Editing a nanobody against a bacterial VOC domain-containing protein

The target was a bacterial VOC domain-containing protein: MQIRHVIIKVDDQDKALAFYTSVLGFRKSQDRPGRVRWLTVASPRGPKGVELVLESNAHAPARASQKALYDAVFPAAILSTKDIAAEYQRLKGLGVKFRGKPKKMGSSTFVFFDDTCGNYIVLLQSEP

The starting nanobody, numbered sequentially along its chain, was: EVQLVESGGGLVQAGGSLRLSCVASGITLDSFLLAWYRQPPGNERDWVATIAVGFTKYADSVKGRFTVSRDNAKNTLYLQMNSLEPEDTATYYCWDYTRNIWGQGTLVTVSS

Computed backbone of the complex, before any changes:
């Protein structure tokens, strides 16, 4: 058993694709049209064979659930980096809306950002 | 042993104020996300407030009246509750997202 596809709900798949590729630096992997558009991105930094599915929240239960989690600040994903200070400056320069600055909490450094797609995302650097 | 312990609940008249505390023991309270929930009598737990790294969020029903804060030196999460209403009557719980642990709760009763 392997992790291959991890789903994140998004309000607009075209907007999400632009954000996750042009802003976050992921690459489009699959894009299959149909009744349900299958849209995936992958990190050029890995891990190999793992893709993020940008899935529409078009159904009312999905929208309600996403809104409840966003309002309570439950992160939709935790993404890691080797250099959170550099990544924070790069993304801030591209207009990403962070909530505060990177802050050390225990052995790790964290910051939240808004993906503009209905989600909060945590950016994480683990300390050695 | 690892515990979250709420305190500061009690009986208060409408319009009054209370400050709840949530003290961690057996751990450092260093989660990047901590929250307050409340359970009104005979109802489910409802989200009240979140303190995350670098910001706070509040349920619409408490926005402007409640303030969540943390004091790392005291290993304590706080909920300042002002302008209390009878609808705020509930058992209040703190929650550590990272460890998925809850406190035992502290009862707040607001009389009209």
């Amino acid at each position: 058993m392997q992790i291959r596809h991890v789903i994140i709900k998004v309000d607009d798949q075209d907007k999400a694709l632009a954000f996750y590729t042009s802003v976050l630096g992921f690459r489009k992997s699959q894009d299959r049209p149909g009744r349900v558009r299958w849209l995936t991105v992958a990190s050029p930094r890995g891990p190999k064979g793992v893709e993020l599915v940008l899935e529409s929240n078009a159904h009312a239960p999905a929208r309600a659930s996403q809104k409840a989690l966003y309002d309570a600040v439950f992160p939709a994903a935790i993404l890691s980096t080797k250099d959170i200070a550099a990544e924070y400056q790069r993304l801030k320069g591209l207009g990403v809306k962070f909530r505060g600055k990177p802050k050390k909490m225990g052995s790790s450094t964290f910051v939240f950002f808004d993906d503009t797609c209905g989600n909060y995302i945590v950016l994480l650097q683990s300390e050695p | 042993e690892v515990q979250l312990v709420e305190s500061g609940g009690g009986l208060v008249q409408a319009g009054g104020s209370l400050r709840l505390s949530c003290v961690a023991s057996g751990i450092t309270l260093d989660s990047f996300l901590l929250a307050w929930y409340r359970q009104p009598p005979g109802n489910e737990r409802d989200w009240v407030a979140t303190i995350a790294v670098g910001f706070t969020k509040y349920a619409d029903s408490v926005k402007g009246r409640f303030t969540v804060s943390r004091d790392n030196a005291k290993n304590t999460l706080y909920l300042q509750m002002n302008s209390l209403e009878p609808e705020d009557t509930a058992t209040y719980y703190c929650w550590d997202y990272t460890r998925n642990i809850w406190g035992q709760g502290t009862l707040v009763t607001v009389s009209s």

All structures and binding outcomes described here were predicted by computer, not measured.

The first step changed the nanobody's tyrosine 58 to glutamate, at a CDR2 position with no steady hold on the target. Predicted binding was stronger, and this became the working design. Glu58 made no steady contact either, but its neighbour Lys57 gained a salt bridge to the target's Asp71, so the benefit was probably indirect.

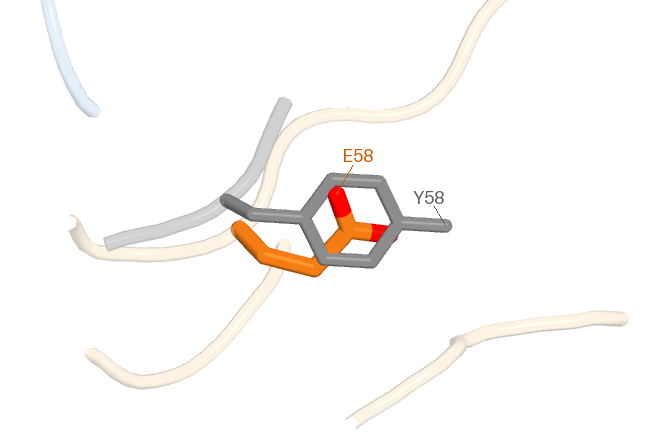
Tyrosine 58 to glutamate, with the old side chain gray and the new one orange; target residues, blue in these close-ups, are too distant to appear here. Here and below, any dashes link polar atoms that lie close in one sampled model; only those that persist from model to model count as bonds in the text.

Next came alanine 52 to valine, where the CDR2 alanine rested against the target's Phe112. The modelled interface deteriorated sharply, and the edit was dropped. No reliable binding arrangement emerged. Perhaps the branched side chain did not fit with the surrounding loops as they then stood.

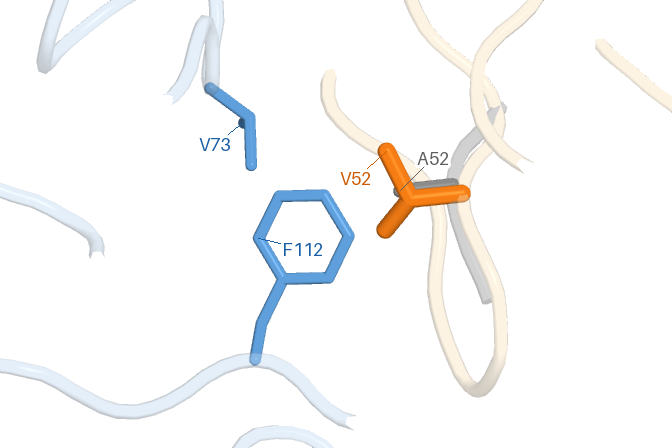
Alanine 52 to valine, beside the target's Val73 and Phe112.

Step three combined aspartate 30 to asparagine, phenylalanine 32 to tyrosine and leucine 33 to glutamine in CDR1 with threonine 50 to methionine in CDR2. On the target, Asp30 touched Gly106, Phe32 lay among Ile78, Phe110, Phe112 and Val122, Leu33 met Phe74, and Thr50 hydrogen-bonded to the backbone of Ala72. Predicted affinity fell steeply, so none was kept. The complex was too uncertain to read, though polar groups on a greasy surface and the loss of threonine's hydroxyl were both plausible costs.

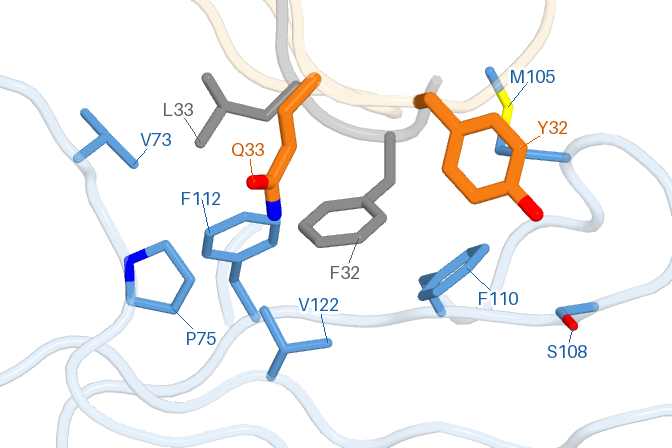
Phenylalanine 32 to tyrosine and leucine 33 to glutamine, overlaid on the earlier pose near the target's Phe110, Phe112 and Val122.

Step four tried phenylalanine 32 to tryptophan, leucine 33 to valine and tyrosine 97 to valine. The first two held those same hydrophobic contacts, while Tyr97 in CDR3 leaned on the target's Pro75. Predicted binding was much weaker, and the working design stood. There was no dependable placement to inspect. Enlarging one side chain while shrinking two may have spoiled the fit, even though all were hydrophobic.

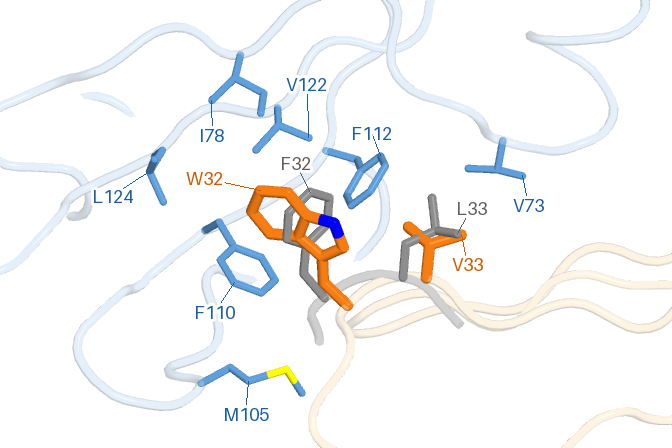
Phenylalanine 32 to tryptophan and leucine 33 to valine, with the target's Ile78, Phe110, Phe112 and Val122.

Step five was aspartate 30 to glycine, at the residue touching the target's Gly106. Predicted affinity decreased, and the aspartate stayed. Glycine made no steady contact, and its flexibility may also have loosened the loop that carries Phe32.

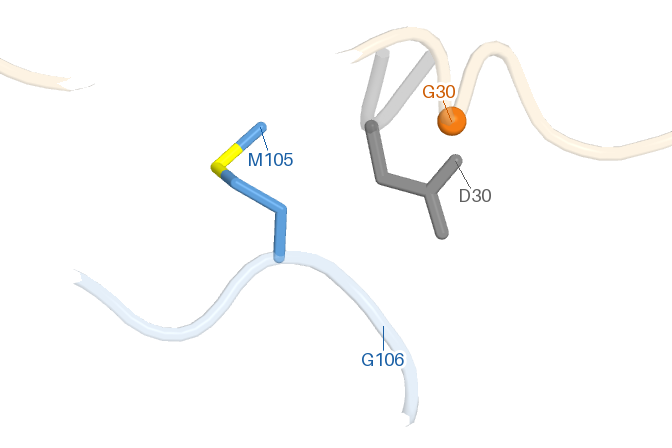
Aspartate 30 to glycine, near the target's Met105 and Gly106.

Step six brought phenylalanine 55 to tyrosine in CDR2, with threonine 98 to phenylalanine and asparagine 100 to serine in CDR3. Only Phe55 had steady contacts, with the target's Val73, Arg99 and Phe112. The modelled interface improved, and all three edits were carried forward. Tyr55 kept Val73 and Arg99 but left Phe112, Phe98 reached the target's Phe110, and Ser100 stayed clear. Elsewhere, Phe32 gained the target's Pro75 and Tyr97 its Phe74, while Asp30 let go of Gly106. Broader aromatic packing was a likely reason, though no edit could be credited alone.

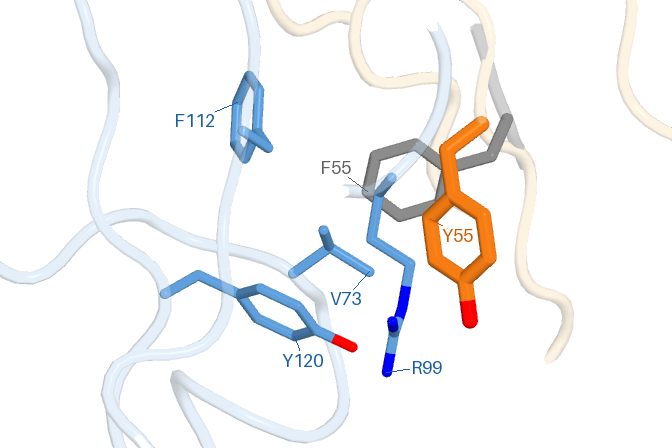
Phenylalanine 55 to tyrosine, among the target's Val73, Arg99, Phe112 and Tyr120.

In step seven the edits were serine 31 to glycine, valine 53 to proline and tyrosine 97 to phenylalanine. Ser31 grazed the target's Met105, Val53 sat against its Lys103 and Phe112, and Tyr97 covered its Phe74 and Pro75. Predicted affinity was far lower, and the set was discarded. No convincing complex formed. Glycine and proline both alter backbone preferences, so a change in loop shape was one possibility.

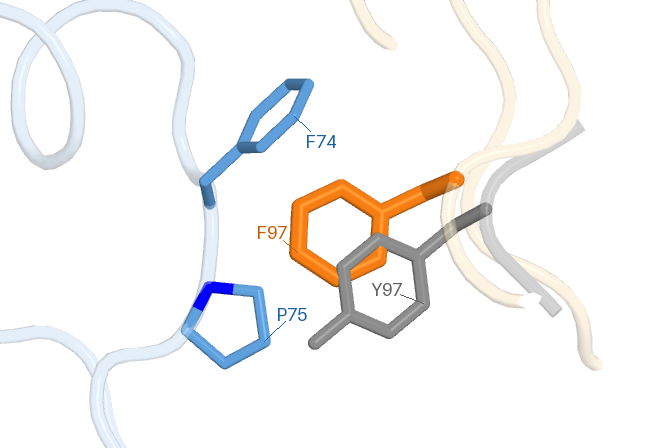
Tyrosine 97 to phenylalanine, overlaid on the earlier pose beside the target's Phe74 and Pro75.

Step eight again used serine 31 to glycine and tyrosine 97 to phenylalanine, now with alanine 52 to valine, at the contact with the target's Phe112. Predicted binding weakened greatly, leaving the working design unchanged. The nanobody again found no settled position. Either edit shared with step seven might have contributed, as might the valine.

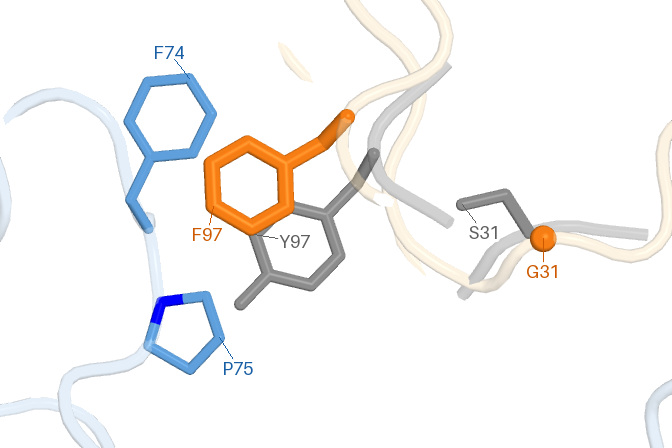
Tyrosine 97 to phenylalanine and serine 31 to glycine, with the target's Phe74 and Pro75.

Step nine made phenylalanine 32 to tyrosine, leucine 33 to methionine and valine 53 to serine. Phe32 filled its hydrophobic patch, Leu33 bridged the target's Phe74 and Phe112, and Val53 met its Lys103 and Phe112. The modelled interface deteriorated badly, and nothing was retained. The new contacts could not be trusted, but two added hydroxyls may have been costly to bury against nonpolar side chains.

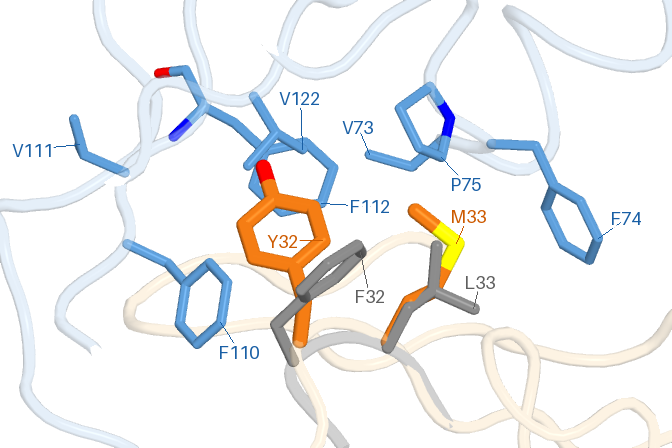
Phenylalanine 32 to tyrosine and leucine 33 to methionine, overlaid on the earlier pose near the target's Phe74, Phe110 and Phe112.

Step ten joined serine 31 to tyrosine, tyrosine 55 to phenylalanine and phenylalanine 98 to glutamate. The old residues respectively brushed the target's Met105, lay against its Val73 and Arg99, and touched its Phe110. Predicted affinity dropped a long way, and the variant was set aside. Its placement was uncertain. Phe55 had been accommodated before, so the bulk at 31 and the charge facing Phe110 were likelier suspects.

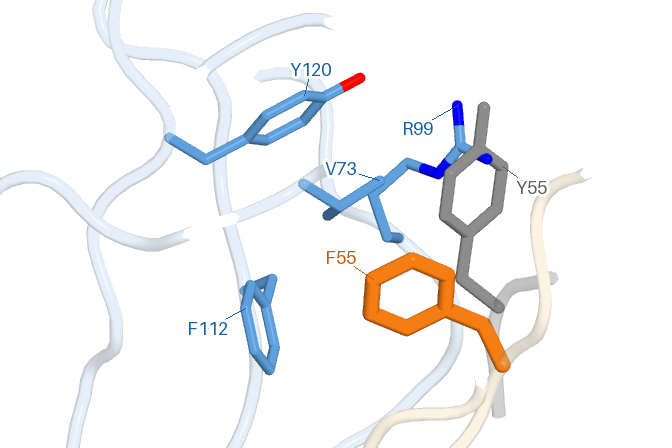
Tyrosine 55 to phenylalanine, with the target's Val73, Arg99, Phe112 and Tyr120.

Step eleven took tyrosine 55 to lysine, tyrosine 97 to glycine and phenylalanine 98 to leucine. Between them, these rings covered the target's Val73, Arg99, Phe74, Pro75 and Phe110. Predicted binding was far weaker, and all three rings stayed. No credible complex remained, probably because much packing surface had gone. Lysine may also have been repelled by Arg99.

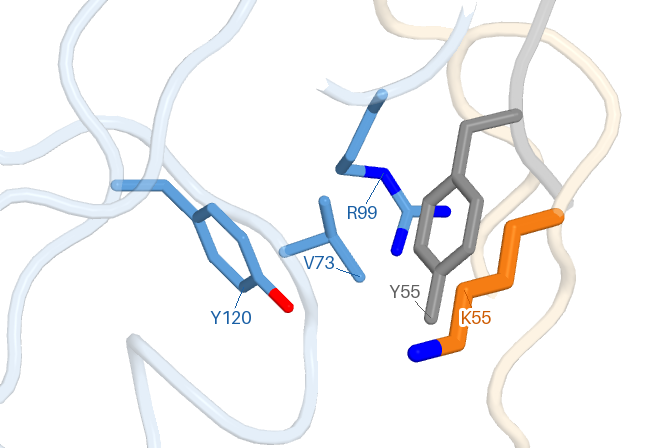
Tyrosine 55 to lysine, near the target's Val73, Arg99 and Tyr120.

Step twelve combined leucine 29 to phenylalanine, alanine 52 to valine, valine 53 to proline and tyrosine 97 to phenylalanine. Leu29 in CDR1 had no steady contact. Ala52 touched the target's Phe112, Val53 its Lys103 and Phe112, and Tyr97 its Phe74 and Pro75. Predicted affinity increased, and all four entered the working design. Val52 added the target's Val73, Pro53 added its Met105, and Phe97 kept both partners. Phe29 made no steady contact, and Leu33 lost Phe112. Three of these edits had appeared in much weaker predictions, so context evidently mattered. Val52 and Pro53 may have suited each other, or Phe29 and the retained Ser31 may have supported the loops.

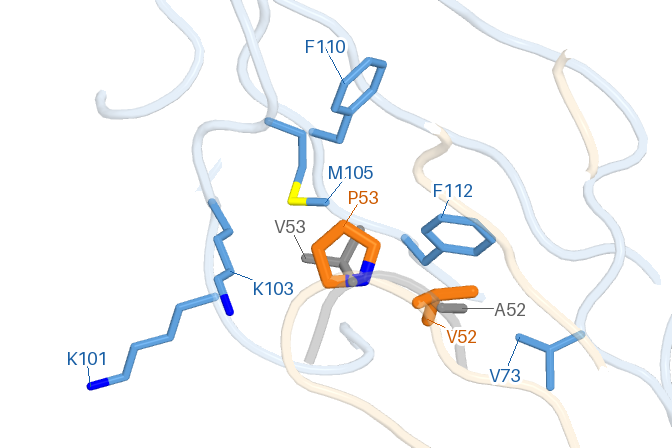
Valine 53 to proline and alanine 52 to valine, against the target's Val73, Lys103, Met105 and Phe112.

Step thirteen was aspartate 30 to leucine, where the aspartate now only skimmed the target's Met105. The modelled interface deteriorated markedly, so Asp30 remained. Leucine made the same faint contact, but Phe32 lost the target's Pro75. Together with the glycine result, this suggested that aspartate helped position CDR1.

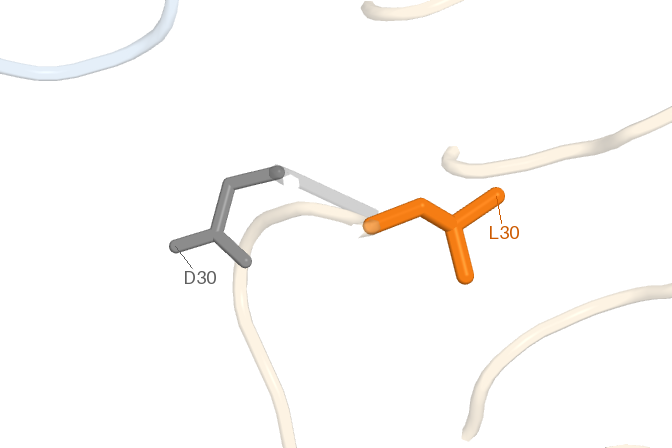
Aspartate 30 to leucine, with no target residue near enough to be drawn.

Step fourteen changed glycine 54 to alanine, at a CDR2 residue in light contact with the target's Arg99 and Gly100. Predicted affinity was much lower, and glycine was kept. Alanine brushed the target's Gly100, Lys101 and Lys103, while Pro53 lost its contact with Phe112 and Phe32 its contact with Pro75. The loop may have needed a backbone shape that glycine adopts easily, or lacked room for a methyl group.

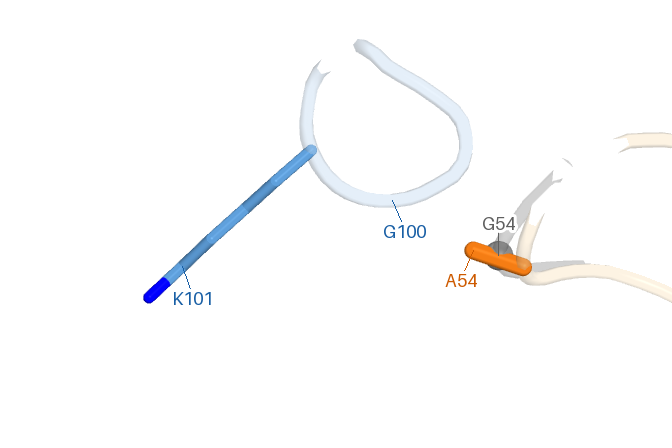
Glycine 54 to alanine, beside the target's Gly100 and Lys101.

Step fifteen restored four starting residues: valine 52 to alanine, proline 53 to valine, tyrosine 55 to phenylalanine and phenylalanine 97 to tyrosine. The outgoing CDR2 residues spanned the target's Val73, Arg99, Lys103, Met105 and Phe112, and Phe97 covered its Phe74 and Pro75. Predicted binding was weaker, and the reversions were not adopted. Ala52 lost Val73, Val53 traded Met105 for Phe110, Phe55 regained Phe112, and Tyr97 kept the same partners. Since Phe29 was still present, the four outgoing residues apparently added something as a group.

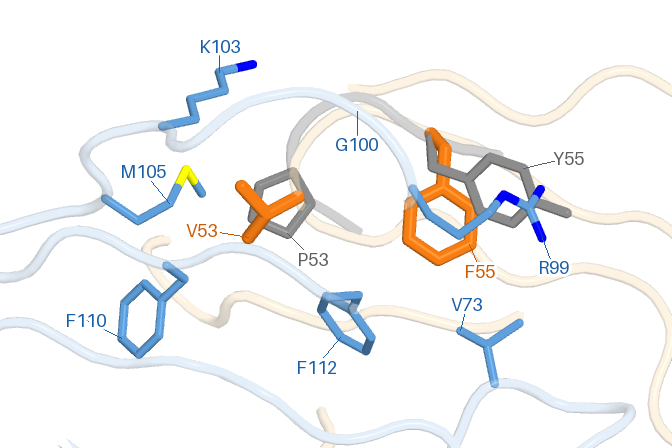
Proline 53 to valine and tyrosine 55 to phenylalanine, with the target's Val73, Arg99, Met105, Phe110 and Phe112.

Step sixteen tried leucine 33 to valine, valine 52 to tyrosine and tryptophan 95 to valine. Leu33 and CDR3's Trp95 both pressed on the target's Phe74, and Val52 on its Val73 and Phe112. Predicted affinity decreased steeply, and the working design held. With no clear arrangement to examine, one could only suspect that Phe74 was left uncovered or that tyrosine was too large at 52.

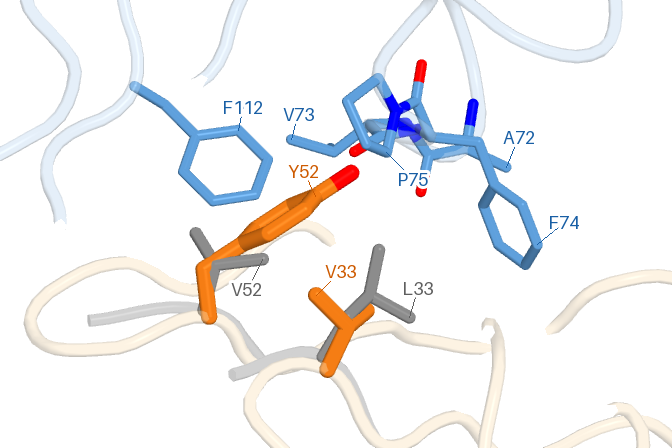
Valine 52 to tyrosine and leucine 33 to valine, overlaid on the earlier pose near the target's Val73, Phe74 and Phe112.

Step seventeen made serine 31 to alanine, threonine 50 to serine, tyrosine 55 to phenylalanine and phenylalanine 97 to leucine. On the target, Ser31 grazed Met105, Thr50 bonded to the Ala72 backbone and touched Val73, Tyr55 met Val73 and Arg99, and Phe97 met Phe74 and Pro75. Predicted binding was much weaker, and these edits were dropped. The complex was poorly defined. Each edit was modest, but small losses of packing and hydrogen bonding may have added up.

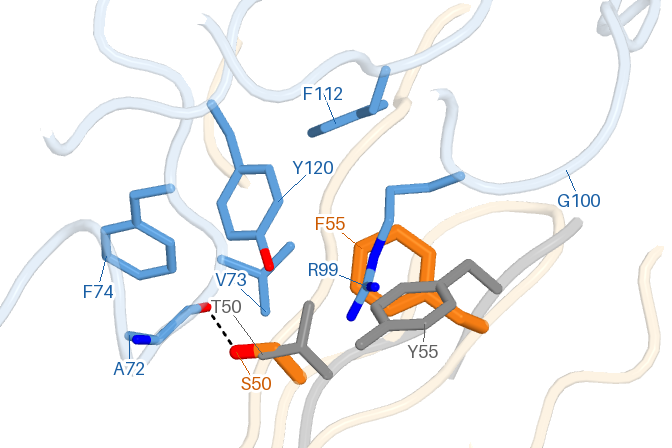
Threonine 50 to serine and tyrosine 55 to phenylalanine, near the target's Ala72, Val73 and Arg99.

Step eighteen combined aspartate 30 to threonine, threonine 50 to proline, proline 53 to serine and glycine 54 to lysine. Asp30 and Gly54 touched the target only lightly, Thr50 held its Ala72 and Val73, and Pro53 lay on its Lys103, Met105 and Phe112. The modelled interface deteriorated severely, and the variant was discarded. No trustworthy contacts emerged. Proline could not supply threonine's hydrogen bond, and replacing the proline-glycine pair probably reshaped CDR2.

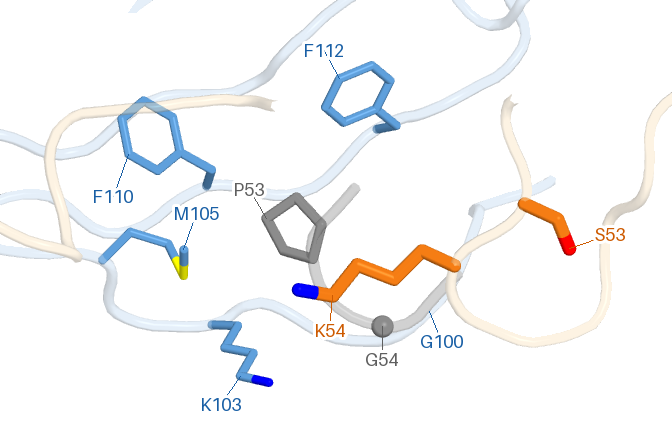
Proline 53 to serine and glycine 54 to lysine, overlaid on the earlier pose near the target's Gly100, Lys103, Met105 and Phe112.

The best design was the one from step twelve, which also carried the edits of steps one and six. Its predicted binding was far stronger than at the start, although confidence in its interface was only moderate. Its sequence was: EVQLVESGGGLVQAGGSLRLSCVASGITFDSFLLAWYRQPPGNERDWVATIVPGYTKEADSVKGRFTVSRDNAKNTLYLQMNSLEPEDTATYYCWDFFRSIWGQGTLVTVSS

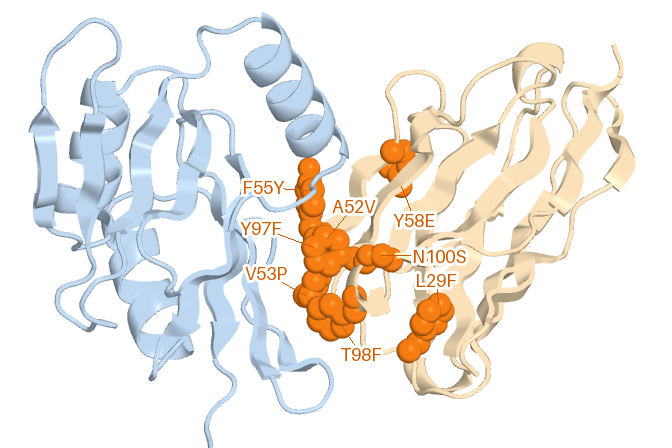
The final complex, with the target pale blue, the nanobody pale orange and the side chains that differ from the start as orange spheres.

So what did this target want? The predictions favored hydrophobic cover for two neighbouring surfaces. On the strands, the nanobody's Phe32 lay against the target's Ile78, Phe110, Phe112 and Val122, supported by Phe98 and the compact, nonpolar pair Val52 and Pro53. The target's loop from Val73 to Pro75 was met by the nanobody's Leu33 and the rings of Tyr55, Trp95 and Phe97. Alongside these, the nanobody's Thr50 and Lys57 hydrogen-bonded to the backbone of the target's Ala72 and Asp71, where the framework's Trp47 also rested.

The predictions also favored keeping the nanobody's Asp30 and Gly54 and adopting Glu58, despite their scant contact. They went against variants that put polar groups into the hydrophobic core, stripped away rings, or replaced the nanobody's Phe32 or Ser31, though those edits always came in groups. And they favored judging edits in combination, since Val52 sharply weakened predicted binding when introduced alone yet belonged to the best design.